# Interface substitutions in a minibinder against YgiN

The target was the putative quinol monooxygenase YgiN from Actinomycetes.

Target sequence: MSTDDTTPDGLIPAAILASDTPVAVYGYARAKAGEEGRMLGEIQAIIRLTLKEDGCEQYVVHTTPDQPGAFAFYERWSSGAHLLAHVSQPFMQTYFAAIAGLVEGELEANWLHPLS

Starting binder sequence: MVEFNSKTGELIIETKKGRVTLKLSMIERFIVYNAIYNLRQEYKKNGFKPSKDSKVIKESFKSGKLAEYADDLFEALDELLRR

Predicted complex (target, then binder):
């Protein structure tokens, strides 16, 4: 492998990463049956750490009343660089590894430029 | 040797038993991306010496489809990033 594309723009859109103004993401993750409590615990742990990060303007996660173990989230970061720094944190590495086997299907992520 | 396409999720690893191709989930793509990013930062800071952070990175590969190839993946990334 030469300088193959390990850039984040394959994961997060380039326009989001390049933004000097706030960016956001909303999404959805469903725990596998029986893993709901474990996944909740992992989510709660990173919420506490994430809220302390530079540029974290909002970081909210919700349960879904009609679907047990489904978690809806919304994040707002001061810039694309702040968002990239967040996803690159070692504690996020640990989190991704912990939930990789707990999630049913795919993590949904929808990248946004806030109008306000 | 390792090849990773973060957009498609394709990961190719050369192992002693041959070439392995994996199709990674979104979460698994972030694991590999973060490993590359954090190993580069660690190597800048520590001059390629093992550290607490590099152990965390290696352990993160013991998840999902990566688990069977965790040692091979770490070795391939380490070799690639020292260049």
């Amino acid at each position: 492998m030469s300088t193959d594309d390990t850039t984040p723009d394959g994961l997060i859109p380039a326009a989001i990463l390049a933004s000097d103004t706030p960016v956001a993401v909303y999404g959805y993750a469903r725990a596998k049956a029986g893993e709901e409590g474990r996944m909740l615990g992992e989510i709660q742990a990173i919420i506490r750490l994430t809220l302390k990060e530079d540029g974290c303007e909002q970081y909210v996660v919700h349960t879904t009343p009609d679907q047990p173990g489904a978690f809806a989230f919304y994040e707002r970061w001061s810039s694309g660089a702040h968002l990239l720094a967040h996803v690159s944190q070692p504690f996020m590495q640990t989190y991704f590894a912990a939930i990789a086997g707990l999630v049913e299907g795919e993590l949904e992520a929808n990248w946004l430029h806030p109008l306000s | 040797m390792v090849e990773f396409n973060s957009k498609t999720g394709e990961l190719i690893i050369e192992t002693k038993k041959g070439r392995v191709t994996l199709k990674l989930s979104m979460i698994e793509r972030f694991i590999v991306y973060n490993a590359i990013y954090n190993l580069r930062q660690e190597y800048k800071k520590n001059g390629f010496k093992p550290s607490k952070d590099s152990k965390v990175i290696k352990e993160s590969f013991k998840s999902g489809k990566l688990a069977e190839y965790a040692d091979d993946l770490f070795e391939a990334l380490d070799e690639l990033l020292r260049r």

All structures and binding outcomes here were predicted by a computer model rather than measured.

## The binder's first two helices and adjoining loop

The first mutant combined K7L and S60R. Binder loop residue Lys7 had touched target Gly10, while Ser60, in the second helix, had hydrogen-bonded to target Gln93. The calculation disfavored the pair relative to the starting design, which remained the baseline. Arg60 kept the bond and reached target Ala97, but binder Ile31 lost its backbone hydrogen bond to Gln93, suggesting that the longer side chain disturbed its neighbors.

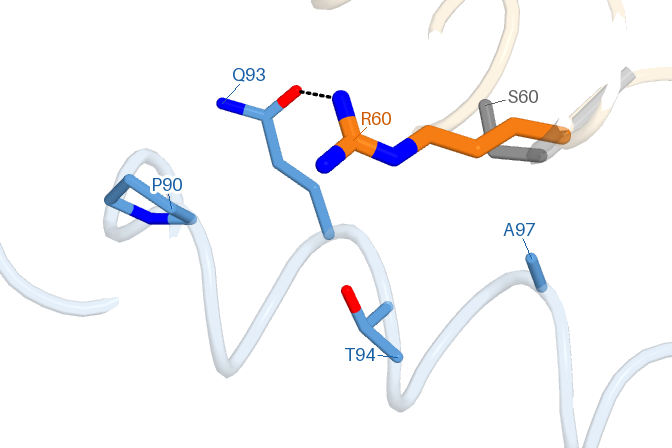
S60R is shown near target Gln93 and Ala97, with the old side chain gray, the new one orange and target residues blue. In every panel, a dashed line is a polar contact in that particular model; the text follows the consensus of the predictions, so the two can differ.

M26K, Y33F and I57T came next. In the binder, Met26 had bonded through its backbone to target Glu106, Tyr33 had rested against target Thr7, Pro8, Leu11 and Leu84, and Ile57 had grazed target Gln93. This mutant was computed to be strongly unfavorable. The binder could not be placed reliably, leaving no contacts to explain why.

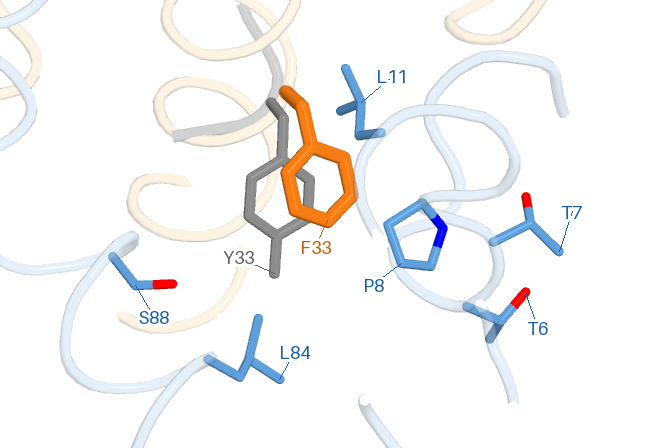
Y33F is shown with target Thr7, Pro8, Leu11 and Leu84.

R29L and R40N replaced two first-helix arginines, which had respectively contacted target Leu11 and brushed target Thr6. The calculation heavily disfavored the pair and gave no dependable binding geometry. Losing positive charge near the target's acidic N-terminal segment may have contributed.

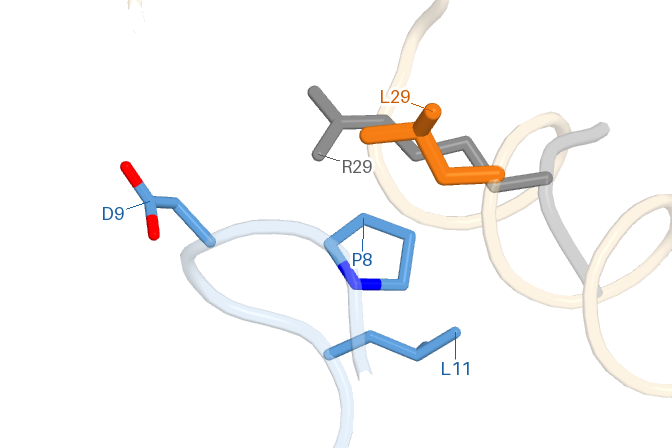
R29L appears beside target Pro8, Asp9 and Leu11.

I27M was paired with Y33T. Binder Ile27 had occupied a hydrophobic patch of target Phe96, Ile99, Ala100, Val103 and Leu107, while Tyr33 had spanned the target's N-terminal loop and Leu84. The result was computed to be highly unfavorable. Met27 lost target Val103, and Thr33 retained only target Pro8, probably because threonine was too short to cover the same surface as a ring.

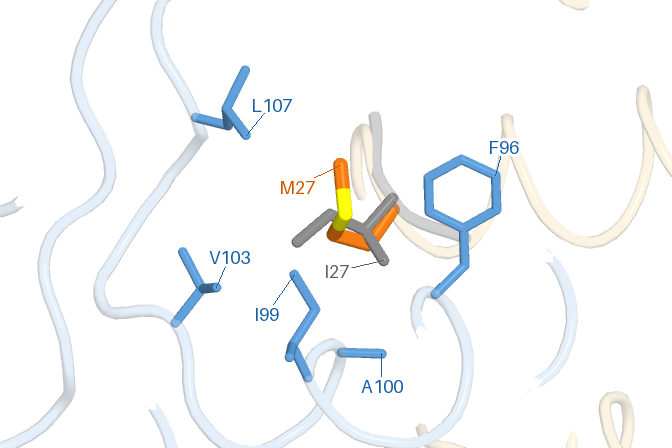
I27M is shown among target Phe96, Ile99, Ala100, Val103 and Leu107.

## The target's N-terminal loop and hydrophobic surface

The next mutant carried S6V, Y33W and D53I. Binder Ser6 had touched target Leu11, Tyr33 had lain against the same loop and Leu84, and Asp53 had lacked a consistent partner. The calculation favored this combination, and it became the baseline. Trp33 hydrogen-bonded to the backbone of target Thr7 and traded Leu11 for Val87 and Ser88. Binder Val6 added target Pro8, and Ile53 met target Pro90. The larger indole plausibly bridged the target's loop and helix better, although the other substitutions also added nonpolar contact and could share the credit.

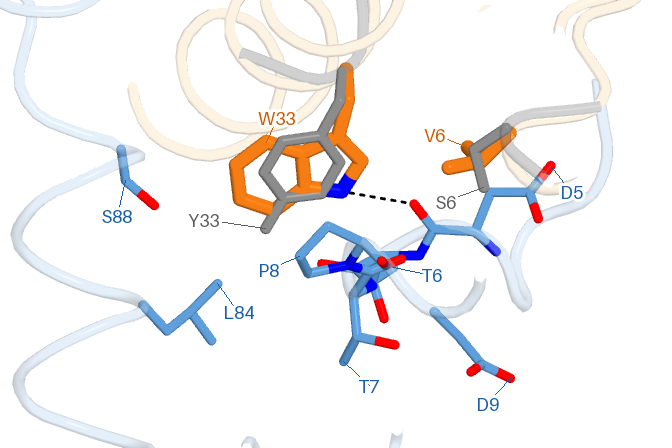
Y33W and S6V appear with target Thr7, Pro8, Leu84 and Ser88.

V20T, W33L and F74E altered that bridging tryptophan and two binder residues with no lasting target contact. Together they were computed to be unfavorable. Leu33 touched only the target's N-terminal loop, and binder Ile53 lost target Pro90. Shorter reach was a likely cause, though polar residues at positions 20 and 74 might also have disturbed the binder's fold.

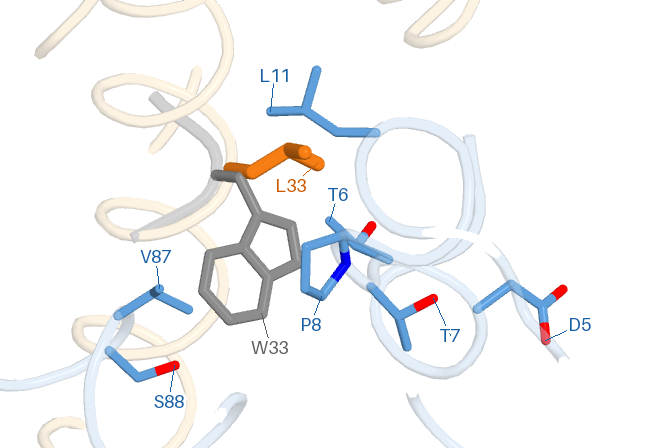
W33L is shown near target Thr7, Pro8, Leu11 and Val87.

M26N and A35F changed binder residues whose backbones had bonded to target Glu106 and Gln93, respectively; Met26 had also touched target Leu107. The mutant was strongly disfavored by the calculation. Asn26 kept its bond but lost Leu107, and neither Phe35 nor binder Ile31 bonded to Gln93. The phenyl ring may have been too bulky for close approach there.

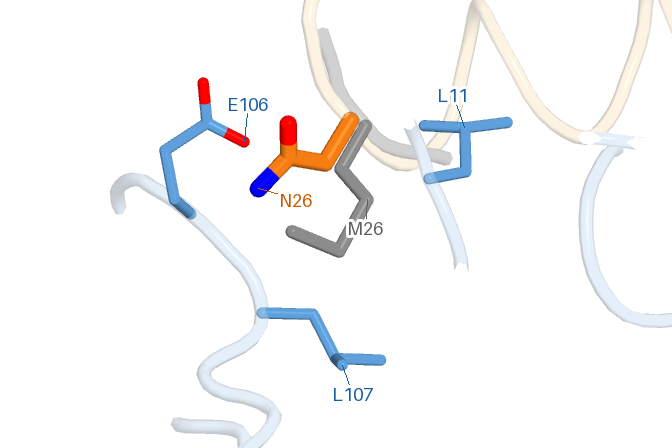
M26N appears alongside target Leu11, Glu106 and Leu107.

F4L and W33D replaced binder Phe4, which had contacted target Met1, and Trp33, which had linked the target's loop and helix. The calculation disfavored them. Leu4 had no persistent partner, and Asp33 only skimmed target Gly10 and Leu11. A short, charged side chain seemed poorly suited to the largely nonpolar surface the indole had covered.

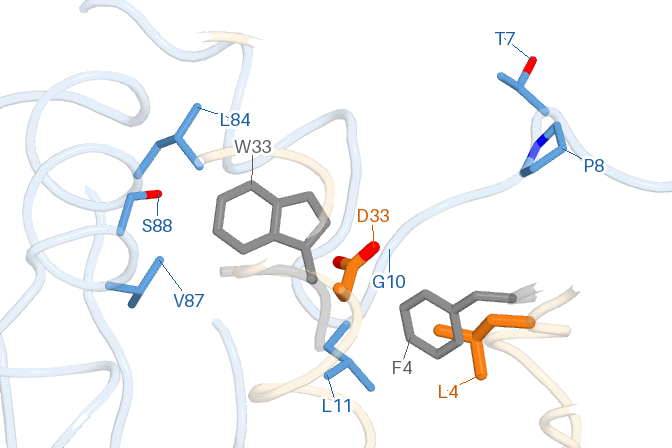
W33D and F4L are shown with target Pro8, Gly10, Leu11 and Leu84.

R29L was then combined with I31H. Binder Arg29 had lain against target Leu11, while Ile31 had touched target Phe96 and Ala97 and bonded through its backbone to Gln93. The pair was computed to be very unfavorable, and no reliable complex emerged. Both mutants containing R29L behaved this way, casting suspicion on it, but a polar histidine beside target Phe96 could also have been responsible.

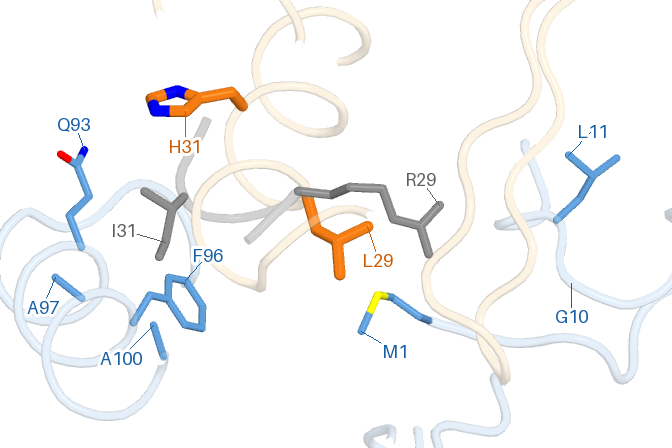
R29L and I31H appear with target Leu11, Gln93, Phe96 and Ala97.

E3R and F30L followed. Binder Glu3 had grazed target Met1, and Phe30 had nestled among target Leu11, Ile12, Val87 and Phe96. The calculation was essentially indifferent, so the baseline was retained. Arg3 brushed target Ser2 and Thr3, while Leu30 kept target Leu11 and Phe96. A smaller hydrophobic residue apparently sufficed, unless the substitutions offset each other.

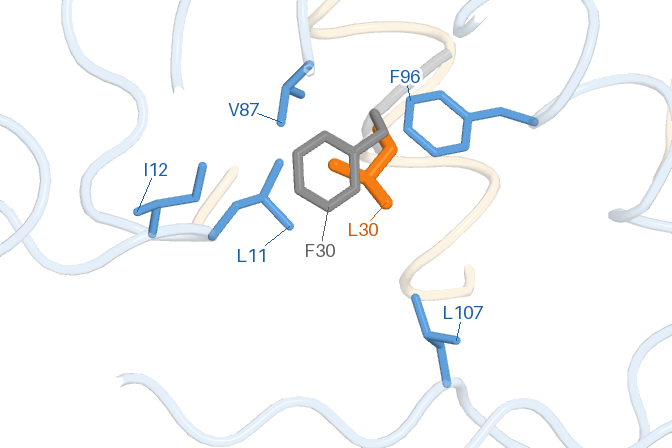
F30L is shown among target Leu11, Ile12, Val87 and Phe96.

## Around target Gln93 and Phe96

N34M and S60Y replaced two polar binder residues: Asn34 had hydrogen-bonded to the backbone of target Val87, and Ser60 to target Gln93. The calculation strongly disfavored this mutant. Met34 contacted target Val87, Gln93 and Phe96, and Tyr60 bonded to target Thr94, but binder Ile31 and Ala35 lost their backbone bonds to Gln93. The larger side chains may have made their contacts at the expense of the first helix's close fit.

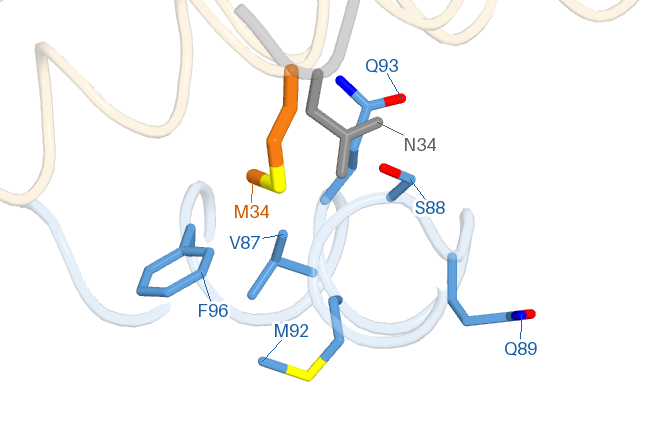
N34M appears near target Val87, Ser88, Gln93 and Phe96.

I31F and A35T changed the binder residues that supplied those backbone bonds, with Ile31 also touching target Phe96 and Ala97. The outcome was computed to be unfavorable. Phe31 kept its neighbors but lost its bond, whereas Thr35 hydrogen-bonded to target Gln93. Binder Ser60 and Ser63 lost packing against the same target helix, again suggesting crowding.

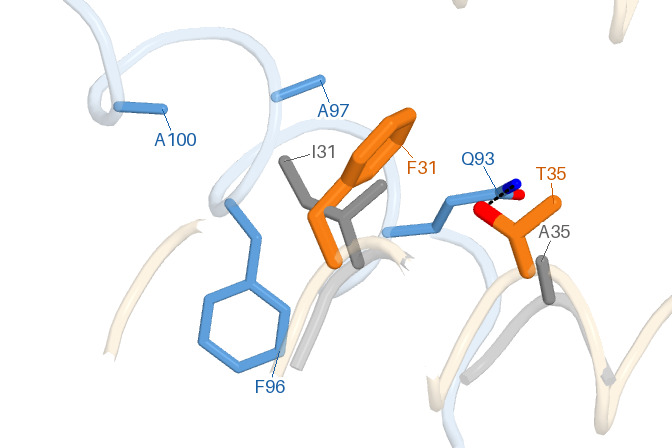
I31F and A35T are shown beside target Gln93, Phe96 and Ala97.

M26V and I27W altered binder Met26, next to target Glu106 and Leu107, and Ile27, in the patch around target Phe96. The pair was disfavored by the calculation. Both positions kept their partners, and Trp27 additionally reached target Ala29, so the contacts offered no clear explanation.

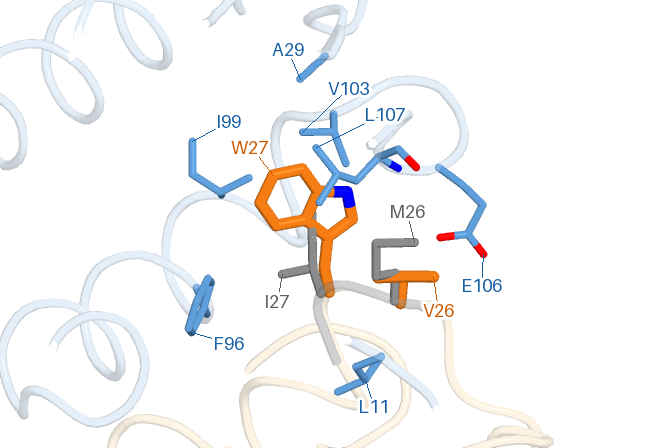
I27W and M26V appear with target Ala29, Phe96, Glu106 and Leu107.

Another mutant joined N34S with I57V. Binder Asn34 had touched target Ser88 and Gln93 besides bonding to Val87, while Ile57 had only marginal contact with Gln93. This pair was computed to be favorable and entered the baseline. Ser34 and binder Asn38 now bonded to target Gln93, although Ala35 no longer did, and Val57 remained peripheral. A smaller residue at position 34 may have eased the fit, but its effect was not isolated.

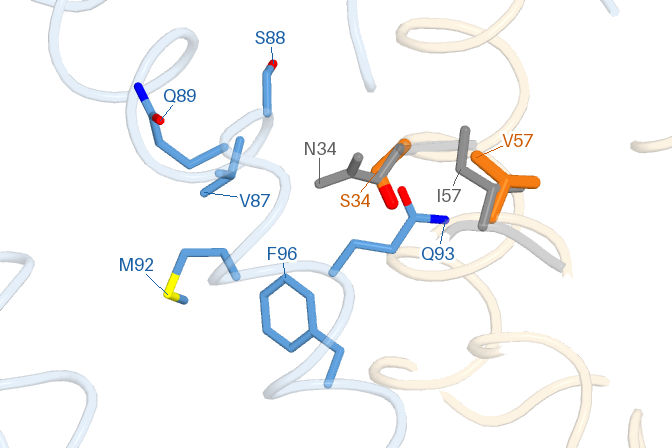
N34S and I57V are shown with target Val87, Ser88 and Gln93.

## From target Ser88 and Pro90 to the N-terminal segment

W33E and V56M replaced binder Trp33, which had stretched from the target's N-terminal loop to Leu84, Val87 and Ser88, and Val56, which had skimmed target Pro90, Gln93 and Thr94. The calculation disfavored the combination. Met56 settled against Pro90 and Gln93, but Glu33 scarcely reached target Asp9 and Leu11, and binder Phe30 lost target Ile12 and Val87. Like aspartate, glutamate appeared unable to replace the indole's broad surface.

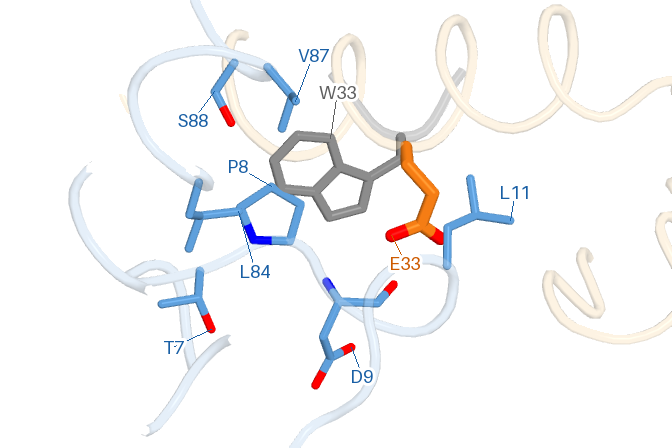
W33E appears among target Pro8, Asp9, Leu11, Leu84 and Val87.

V6S, a reversion, was accompanied by N38H. Binder Val6 had touched target Leu11, and Asn38 had hydrogen-bonded to target Gln93 and the Ser88 backbone. This mutant was computed to be unfavorable. Ser6 added a bond to the backbone of target Asp9, while His38 kept the Ser88 bond and met target Pro90 but lost the Gln93 bond. Reduced hydrophobicity at position 6 or added bulk at 38 could have outweighed the gains.

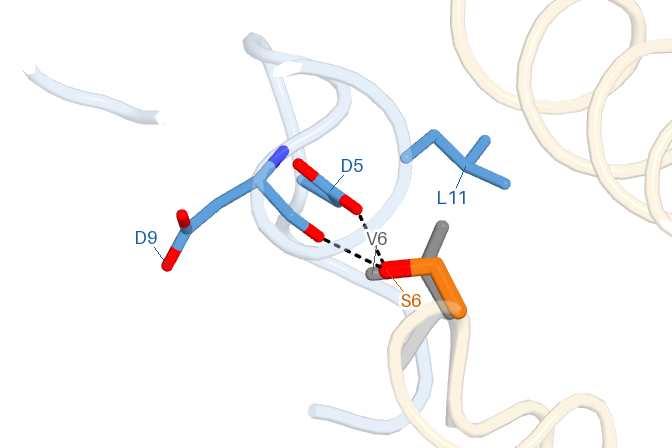
V6S is shown near target Asp5, Asp9 and Leu11.

S34G and S54T changed binder Ser34, which had bonded to target Gln93, and Ser54, which had no regular target partner. The calculation favored the pair, and both were carried forward. Gly34 only brushed Gln93, and Thr54 stayed off the interface. Binder Ala35 regained its backbone bond to Gln93 as Asn38 lost its own bond to that residue. Taken with the methionine and serine mutants, this suggested that small size mattered more than side-chain bonding at position 34, though Thr54 may have contributed.

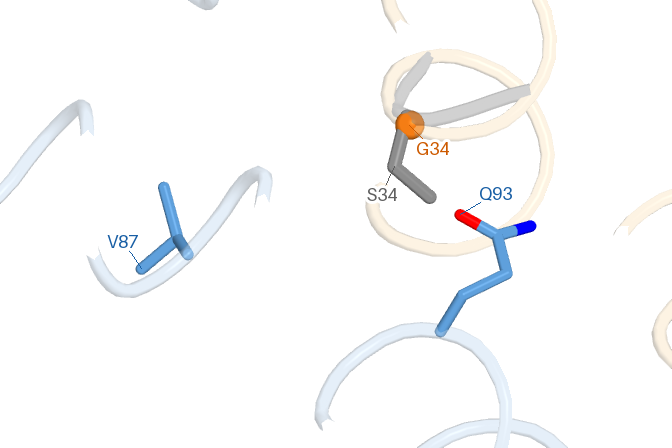
S34G appears beside target Val87 and Gln93.

Y37H and R40M replaced binder Tyr37, which had leaned on target Ser88, and Arg40, which had formed a salt bridge with target Asp5. The computed effect was roughly neutral, and the baseline stood. His37 kept Ser88, while Met40 only grazed target Thr3 and Thr6. The salt bridge seemingly added little, perhaps because water competes for charges at an interface's edge.

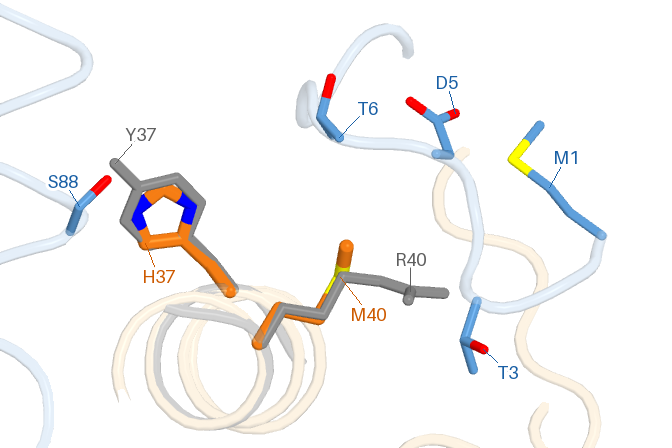
R40M and Y37H are shown with target Thr3, Asp5, Thr6 and Ser88.

## The interface as a whole

The best design carried S6V, Y33W, N34G, D53I, S54T and I57V, and the calculation strongly favored it over the starting binder. Its interface was predicted with confidence.

Final binder sequence: MVEFNVKTGELIIETKKGRVTLKLSMIERFIVWGAIYNLRQEYKKNGFKPSKITKVVKESFKSGKLAEYADDLFEALDELLRR

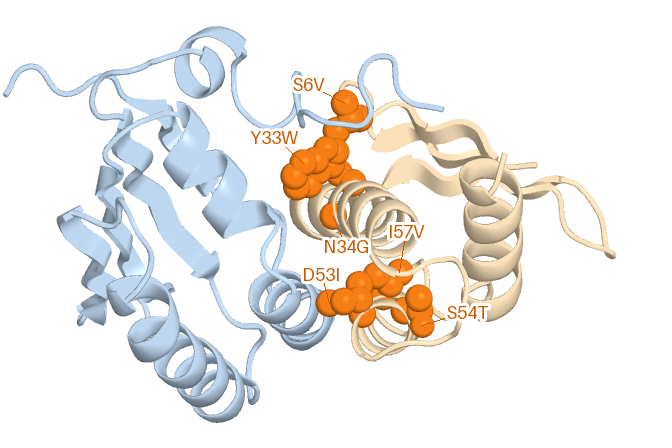
The final complex is shown with the target pale blue, the binder pale orange and side chains that differ from the start as orange spheres.

The predictions favored a binder whose first helix carried most of the interface. Its Ile27, Phe30 and Ile31 covered the hydrophobic surface around target Phe96, with Met26 beside target Leu107; leucine appeared tolerable at position 30. At binder position 33, they favored a large aromatic side chain, tryptophan, reaching from target Thr7 and Pro8 to Leu84, Val87 and Ser88. Nonpolar Val6 and Ile53, introduced alongside it, met target Leu11 and Pro90.

Around target Gln93, the predictions favored small binder residues: Gly34, Ala35 and Ser60. These probably left room for Gln93 to bond to the helix backbone, while binder Asn38 bonded to the backbone of target Ser88. Binder positions 37 and 40 seemed more permissive.

The disfavored mutants argued against smaller or acidic residues at binder position 33, added bulk at 31, 34, 35, 38 or 60, and the replacements tried for Met26, Ile27 and Arg29. Because every mutant combined substitutions, these preferences remained inferences. Overall, predicted binding was best with broad nonpolar coverage on either side of a compact fit against target Gln93.